Designing a minibinder against a DUF971 domain-containing protein

The edge of a β-sheet poses two chemical problems at once. Its backbone offers hydrogen bonds to a partner strand, while its side chains, some charged and some hydrophobic, each need a compatible neighbor. Here such an edge belonged to a DUF971 domain-containing protein from an unclassified Acuticoccus, and the partner was a 66-residue minibinder. All structures and binding effects were computed, and would need experiments to confirm them.

Target sequence: MSDFSWPAELRINADRNCLAVHYPDGTVEPLDAEYLRVFTPSAERTGHGGRRTVIGGKAKVRIDAVAPIGRYAVRISFDDGHSTGIYPLTSLHTLAAEHGANWAQYEAELAALGLDRDRPGSAPAPLNKTSAALSD

Starting binder: PPPPDPDDTVILQFPERGAFIVSPRRVARRLARALRRGPAAARRLARRLRAEGVDVRVYDLDAPPQ

In silico complex, binder last:
Amino acid sequence: MSDFSWPAELRINADRNCLAVHYPDGTVEPLDAEYLRVFTPSAERTGHGGRRTVIGGKAKVRIDAVAPIGRYAVRISFDDGHSTGIYPLTSLHTLAAEHGANWAQYEAELAALGLDRDRPGSAPAPLNKTSAALSD
Amino acid sequence: PPPPDPDDTVILQFPERGAFIVSPRRVARRLARALRRGPAAARRLARRLRAEGVDVRVYDLDAPPQ
Repeated sequence: MSDFSWPAELRINADRNCLAVHYPDGTVEPLDAEYLRVFTPSAERTGHGGRRTVIGGKAKVRIDAVAPIGRYAVRISFDDGHSTGIYPLTSLHTLAAEHGANWAQYEAELAALGLDRDRPGSAPAPLNKTSAALSD
Repeated sequence: PPPPDPDDTVILQFPERGAFIVSPRRVARRLARALRRGPAAARRLARRLRAEGVDVRVYDLDAPPQ
């Protein structure tokens, strides 16, 4: 298997709700703006002591801008004012590859925490996967 | 994603040439060709396109962030 192949280009669609990563071999990895936003590598999600935040209310978010950070990462700015997420290009690939599992966990956490993709709100992630059910 | 659209924004990376270009898809090939001649040529084309109302940005990859 080859090493990580660097993207040929990134594309933001006209509706600004998708960032697609295009590779030289013709492979395309689409990433929804919502997914990028709620899996932001910024401190908003990663927290202060290792306990991450589950972020809701971003179903309609749009990408405002993509700007370089060095030669190997991009900052992505969103129309909700969030502009602190720095995504290494390798992380975009990882997010695309792991989307199914990440999204399933995210939806389960929203439900457990009483959060919603359509309404603002955030909460610390549950302390463990076997934690007691949260009140709905 | 939907079929390619001339108004999609493309982000082209040229680490060896010190450039990162953000432009509508419809002009991206012209900018890439200008950049192969050098950064000054790409900046001149970008200025002309901006004067025509096209949203084009050229970034220096060696500049500090922000």

In the starting model, T9 and I11 of the binder's first strand made backbone hydrogen bonds with target I12 and L10. Binder F20, Y59 and L61 gathered around target P68, and binder D62 formed a salt bridge with target R71. Each step edited the best design so far, called the reference. Edits always name binder residues.

Step 1 made the variant L12→M/D62→H, whose predicted affinity was similar to that of the reference. On the first strand, leucine had rested against target E9, which methionine only grazed. The loop histidine gave up the salt bridge to target R71, while binder Y59 gained contact with target A67. The bridge thus seemed dispensable in this setting, and the reference stayed.

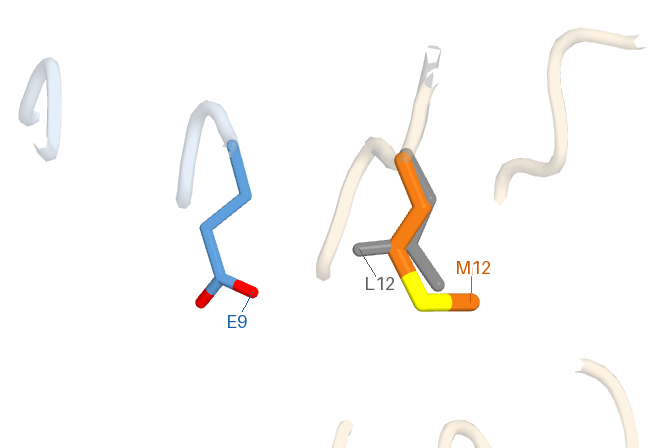
L12→M beside target E9, with the old side chain gray, the new one orange and target residues blue. Only one of the repeated predictions is pictured each time, with dashes for its possible hydrogen bonds; the description keeps to bonds found in a majority of the models.

In step 2, the prediction was that D8→S/T9→S/D62→E would weaken binding. Binder D8, in a loop, had touched target N13 and hydrogen-bonded to the backbone of target A14, while binder T9 had paired with target I12. The variant could not be placed reliably on the target. Serine favors strands less than threonine does, a possible cause, but no edit was tested alone.

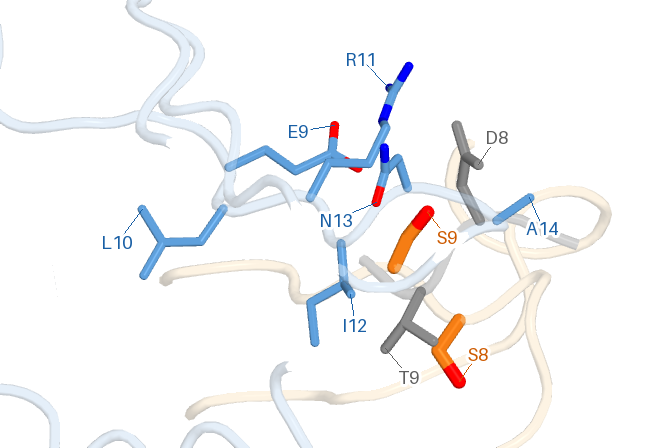
T9→S and D8→S, with target residues E9 through A14.

With G18→D in the sequence at step 3, affinity was expected to be lower. This second-strand glycine had only brushed target R71. An aspartate might seem a natural partner for arginine, but no dependable bound structure emerged, so the contacts left the loss unexplained.

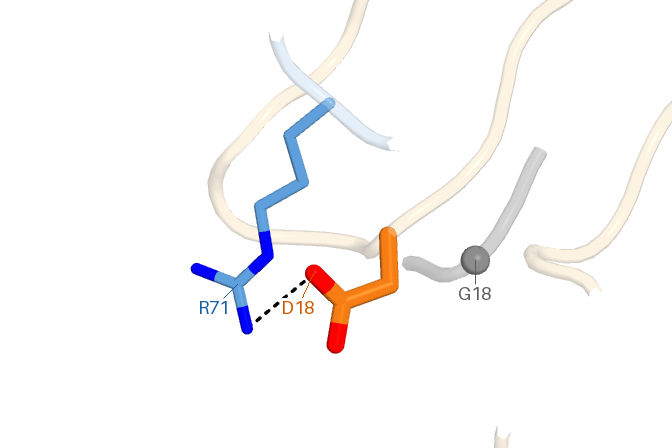
G18→D, with target R71.

Edited by V10→I/E16→V/F20→L in step 4, the binder was predicted to bind less strongly. Binder V10 had lain against target E9 and R11, the loop glutamate had skimmed target R71, and binder F20 had covered target P68 and V74. The new binding geometry was uncertain. Losing the broad aromatic ring may have hurt, though the other edits could share the blame.

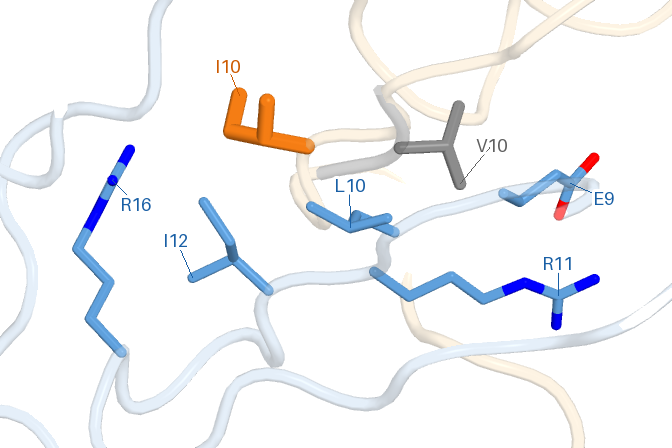
V10→I, with target E9, L10, R11, I12 and R16.

For the step 5 variant, I11→V/D62→Y, computed affinity was lower than the reference's. Binder I11 had nestled among target L10, I12 and V66, a hydrophobic patch that valine, one carbon smaller, would probably fill less well. Tyrosine also removed the charge facing target R71. Without a trustworthy model of the complex, both explanations remained tentative.

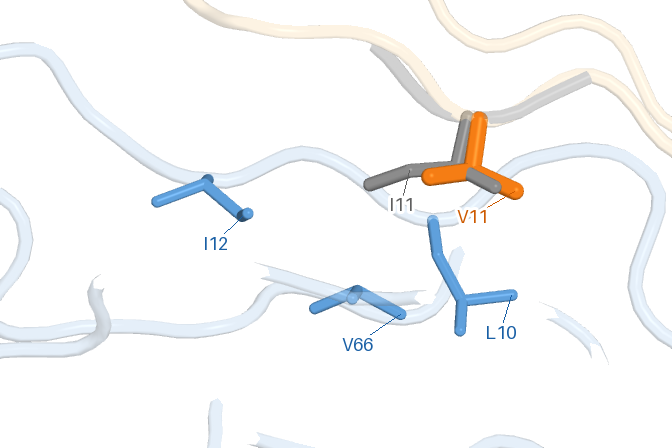
I11→V, with target L10, I12 and V66.

On the prediction for step 6, L61→H would make binding weaker. This loop leucine had leaned on target P68, and the histidine variant found no convincing placement. A more polar side chain was plausibly a poorer match for the hydrocarbon ring of proline. The starting design was still the reference.

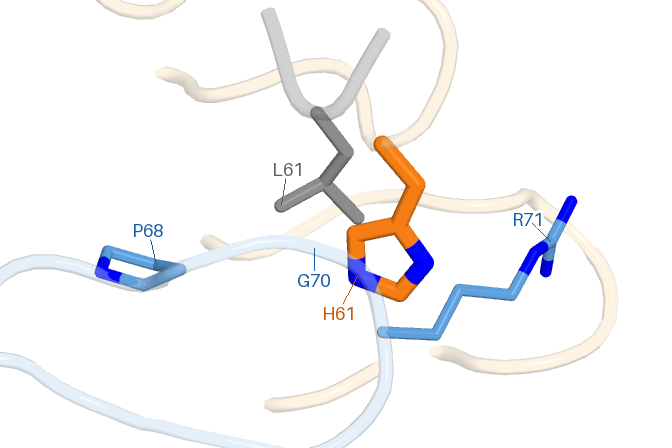
L61→H, with target P68, G70 and R71.

Once step 7 introduced L12→R/G18→D/V22→I, predicted affinity was higher. Arginine kept leucine's packing against target E9 and added a salt bridge to it. On the second strand, binder D18 now bridged to target R71, and I22 lightly touched target V66 and P68. Some contacts disappeared, including the backbone hydrogen bond from binder P15 to target R71. Charge pairing probably outweighed these losses, although G18→D alone had fared worse, so its value may have depended on its companions. All three edits were carried forward.

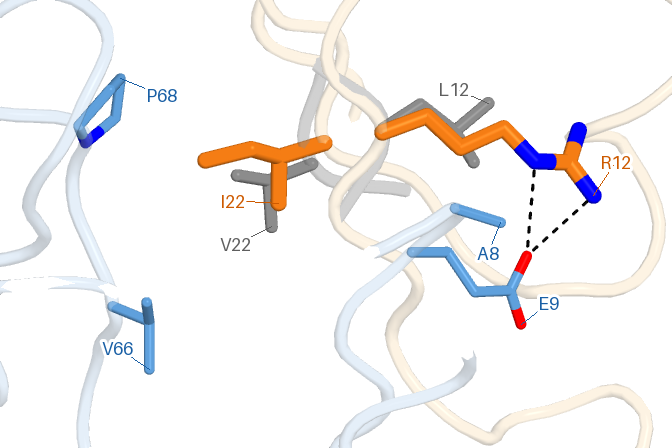
L12→R and V22→I, with target A8, E9, V66 and P68.

Edited by R12→L/L61→P in step 8, the binder was expected to bind far less strongly. Leucine still met target E9 but could not pair with its charge. Binder L61, which in this reference lay against target G70 and R71, kept only the arginine contact as proline, and binder I11 lost its packing with target I12. The missing salt bridge was a likely contributor, perhaps along with a stiffened loop.

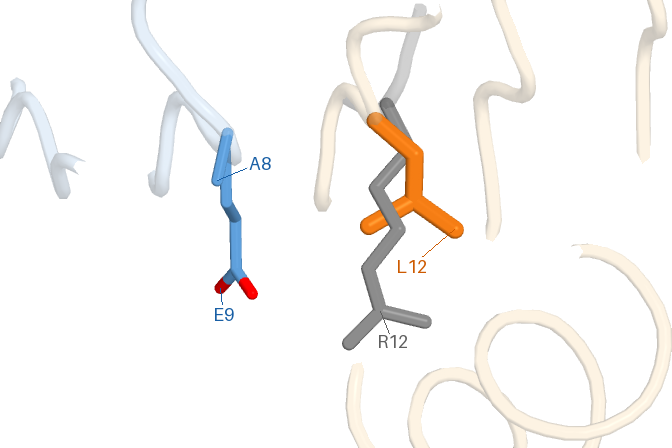
R12→L, with target A8 and E9.

Step 9 gave the variant F20→S, with predicted affinity far below the reference's. The second-strand phenylalanine had sat against target P68, and with serine the binder could no longer be positioned with confidence. Aromatic rings stack well on proline, and a small hydroxyl side chain presumably could not replace that surface.

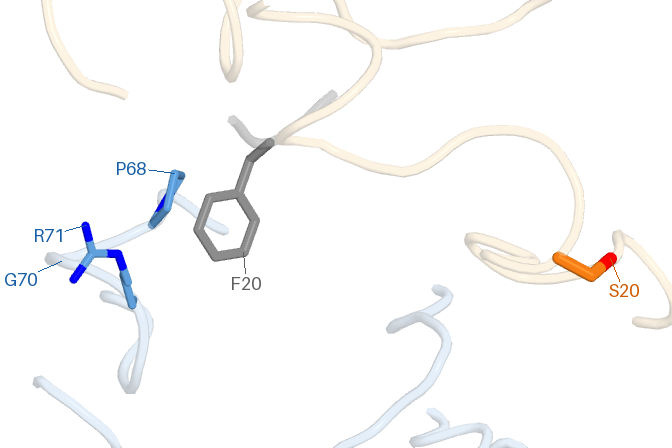
F20→S laid onto the earlier design's pose, with target P68, G70 and R71.

According to the prediction in step 10, D5→S would make binding stronger. This residue in the binder's N-terminal loop had packed against target A14, which serine hardly reached. Elsewhere, binder P2 settled onto target N13 and C18, and binder F20 gained target R71. The benefit therefore seemed indirect, perhaps a repositioning of the tail. The variant became the reference.

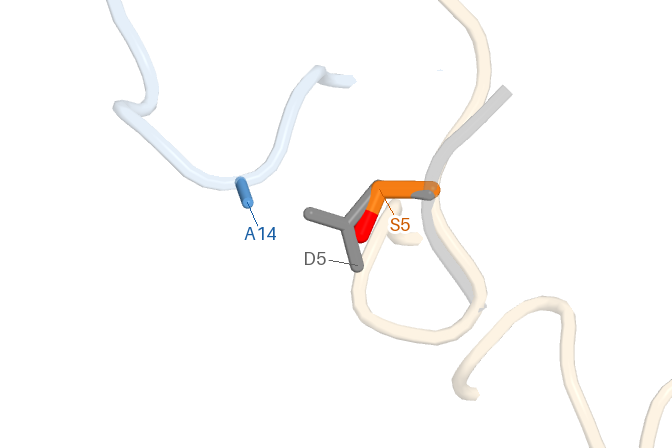
D5→S, with target A14.

With T9→N in place at step 11, computed affinity was far lower. Threonine had both packed against target I12 and hydrogen-bonded to its backbone, whereas the variant had no reliable bound arrangement. A β-branched side chain favors an extended backbone, and neither asparagine nor the serine of step 2 has that branch, which may explain both results.

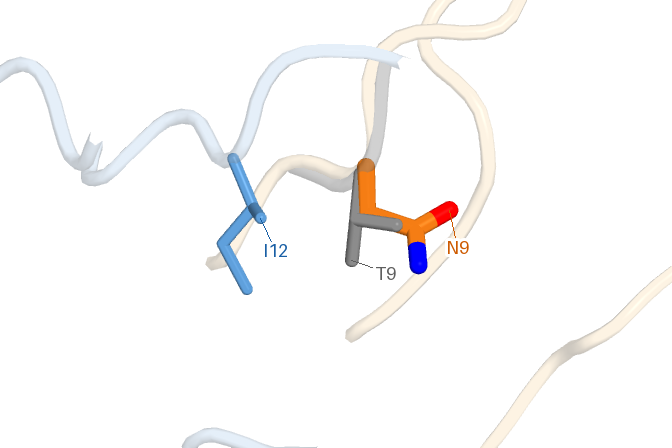
T9→N, with target I12.

Edited by P6→D in step 12, the binder was predicted to bind about as strongly as before. Neither residue at this loop position made lasting contact with the target. Nearby, binder D8 gained a salt bridge to target R11, while binder P2 left target N13 and C18. These shifts may have cancelled, and the edit was not kept.

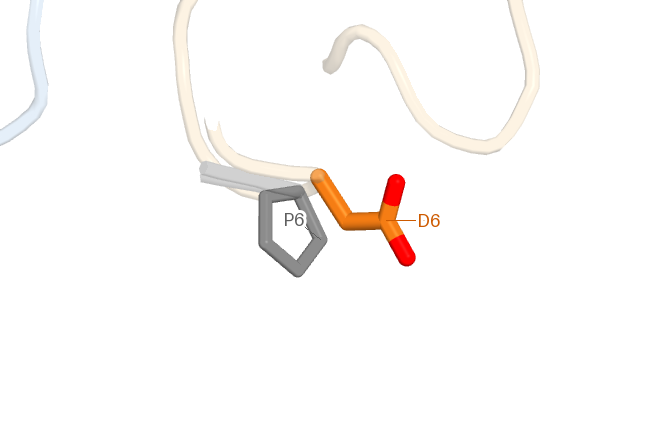
P6→D, with no target residue close enough to be drawn.

The step 13 variant, Q13→P/L45→V, had a modelled affinity similar to the reference's. On the first strand, glutamine's hydrogen bond to the backbone of target R71 gave way to proline packing against target W6. Position 45, in the binder's second helix, had no steady target contact either way. The exchange appeared roughly even, and the reference was unchanged.

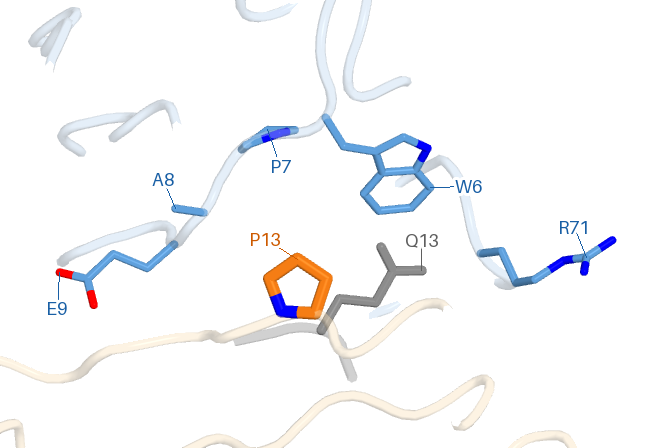
Q13→P, with target W6, P7, A8, E9 and R71.

In step 14, R12→Y/F20→Y/Y59→K was predicted to make binding weaker. Binder Y12 touched target A8 and E9, but offered the glutamate a neutral hydrogen bond in place of a salt bridge. Binder Y20 kept target P68 and lost target R71, while lysine on the third strand gave up tyrosine's contact with target P68. Poorer charge pairing and thinner cover of that proline could both have mattered.

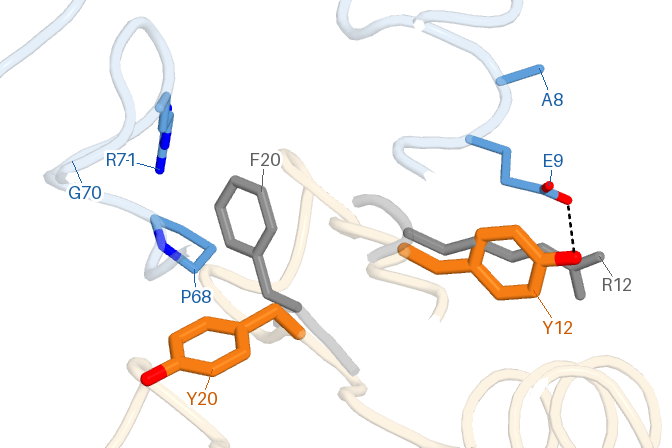
R12→Y and F20→Y, with target A8, E9, P68, G70 and R71.

Once P1→E was in the sequence at step 15, expected affinity was essentially unchanged. The terminal proline had touched target P30, whereas glutamate lay against target A20 and V28 and hydrogen-bonded to target H22. Binder R12 meanwhile lost its packing against target E9. New contacts at a presumably mobile chain end brought no net gain, and the edit was dropped.

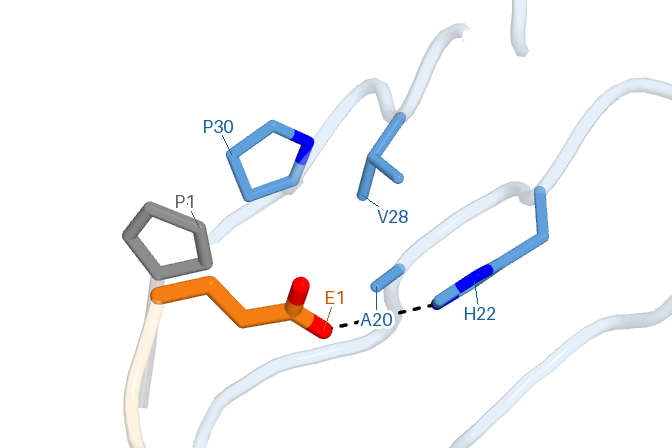
P1→E, with target A20, H22, V28 and P30.

Edited by Q13→P/A19→I in step 16, the binder was predicted to bind more strongly. Proline again surrendered the hydrogen bond to target R71, this time meeting both target W6 and P7. Binder P15 also reached target W6, and binder V10 regained target R11, though binder F20 lost target R71. Position 19, on the second strand, made no steady target contact before or after. Since Q13→P had brought no gain in step 13, isoleucine may have helped by steadying the binder's sheet, but it was never tested alone. Both edits entered the reference.

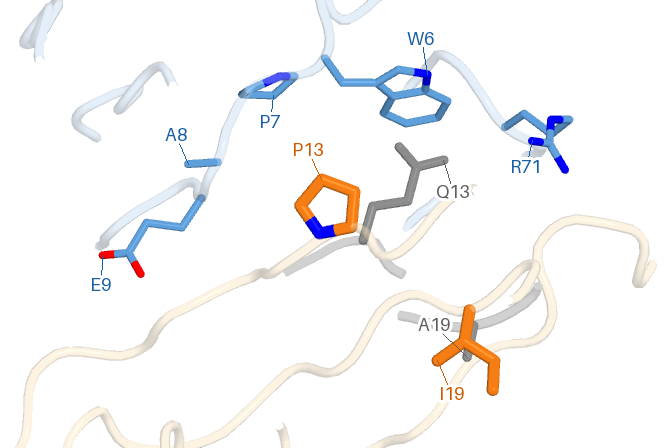
Q13→P and A19→I, with target W6, P7, A8, E9 and R71.

For the step 17 variant, V10→H, computed affinity was far lower than the reference's. Valine had spanned target E9 and R11, but histidine touched only the arginine, and binder P2 and D8 lost contacts too. A compact, strand-favoring side chain seemed to suit this spot better than a polar ring.

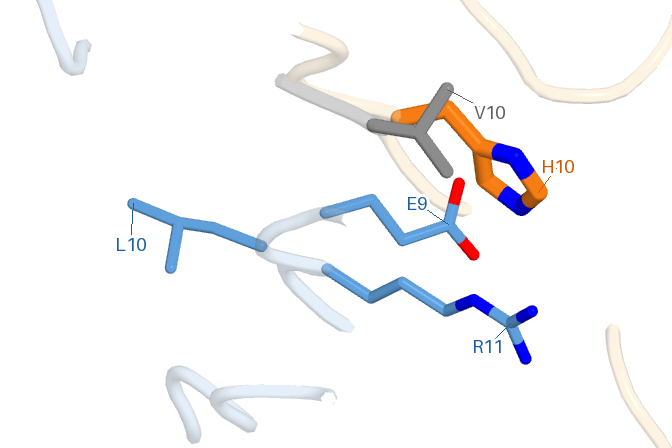
V10→H, with target E9, L10 and R11.

On the prediction for step 18, R12→E would weaken binding. The salt bridge with target E9 was replaced by two neighboring negative charges, and binder V10 slipped off target R11. As a single edit, this gave the clearest evidence that charge at binder position 12 mattered.

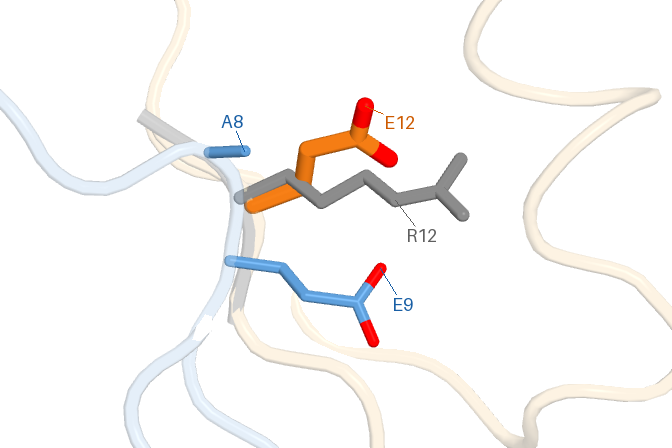
R12→E, with target A8 and E9.

With P13→V/P15→Q in the sequence at step 19, predicted affinity was far lower. Valine left target W6 and P7 to pack against target A8 and form a backbone hydrogen bond with it. The loop glutamine still touched target W6, but binder V10 and R12 lost packing with target R11 and E9, respectively. The added hydrogen bond apparently could not replace the fit or rigidity of the prolines, whose separate shares remained unknown.

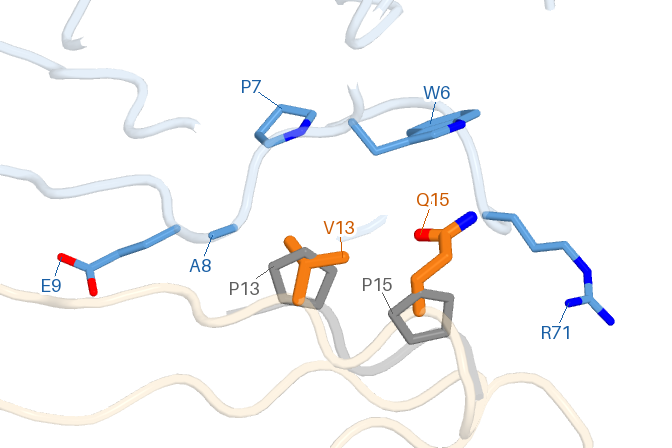
P13→V and P15→Q, with target W6, P7, A8, E9 and R71.

The best design overall was the reference from step 16. It carried D5→S/L12→R/Q13→P/G18→D/A19→I/V22→I and was predicted to bind far more strongly than the start, with a confidently modelled interface.

Final binder: PPPPSPDDTVIRPFPERDIFIISPRRVARRLARALRRGPAAARRLARRLRAEGVDVRVYDLDAPPQ

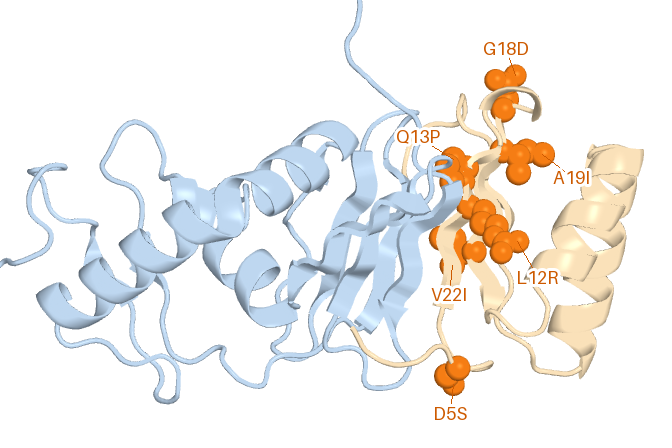
The whole final complex, with the target pale blue, the binder pale orange and side chains that differ from the start as orange spheres.

Against this target, the predictions favored a binder strand paired with target L10 and I12, carrying threonine at position 9, valine at 10 and isoleucine at 11. They also favored opposite charges facing the target's own, with binder R12 against target E9 and, less certainly, binder D18 against target R71. Ring packing completed the site: binder F20 and Y59 covered target P68, and binder P13 and P15 met target W6, perhaps supported by binder I19. Leucine was the preferred residue at binder position 61, and serine did better than aspartate at 5.

The changes to avoid, on these predictions, were an acid at binder position 12, an unbranched β-carbon at 9, histidine at 10 or 61, a small polar residue at 20, and replacement of the proline pair beside target W6.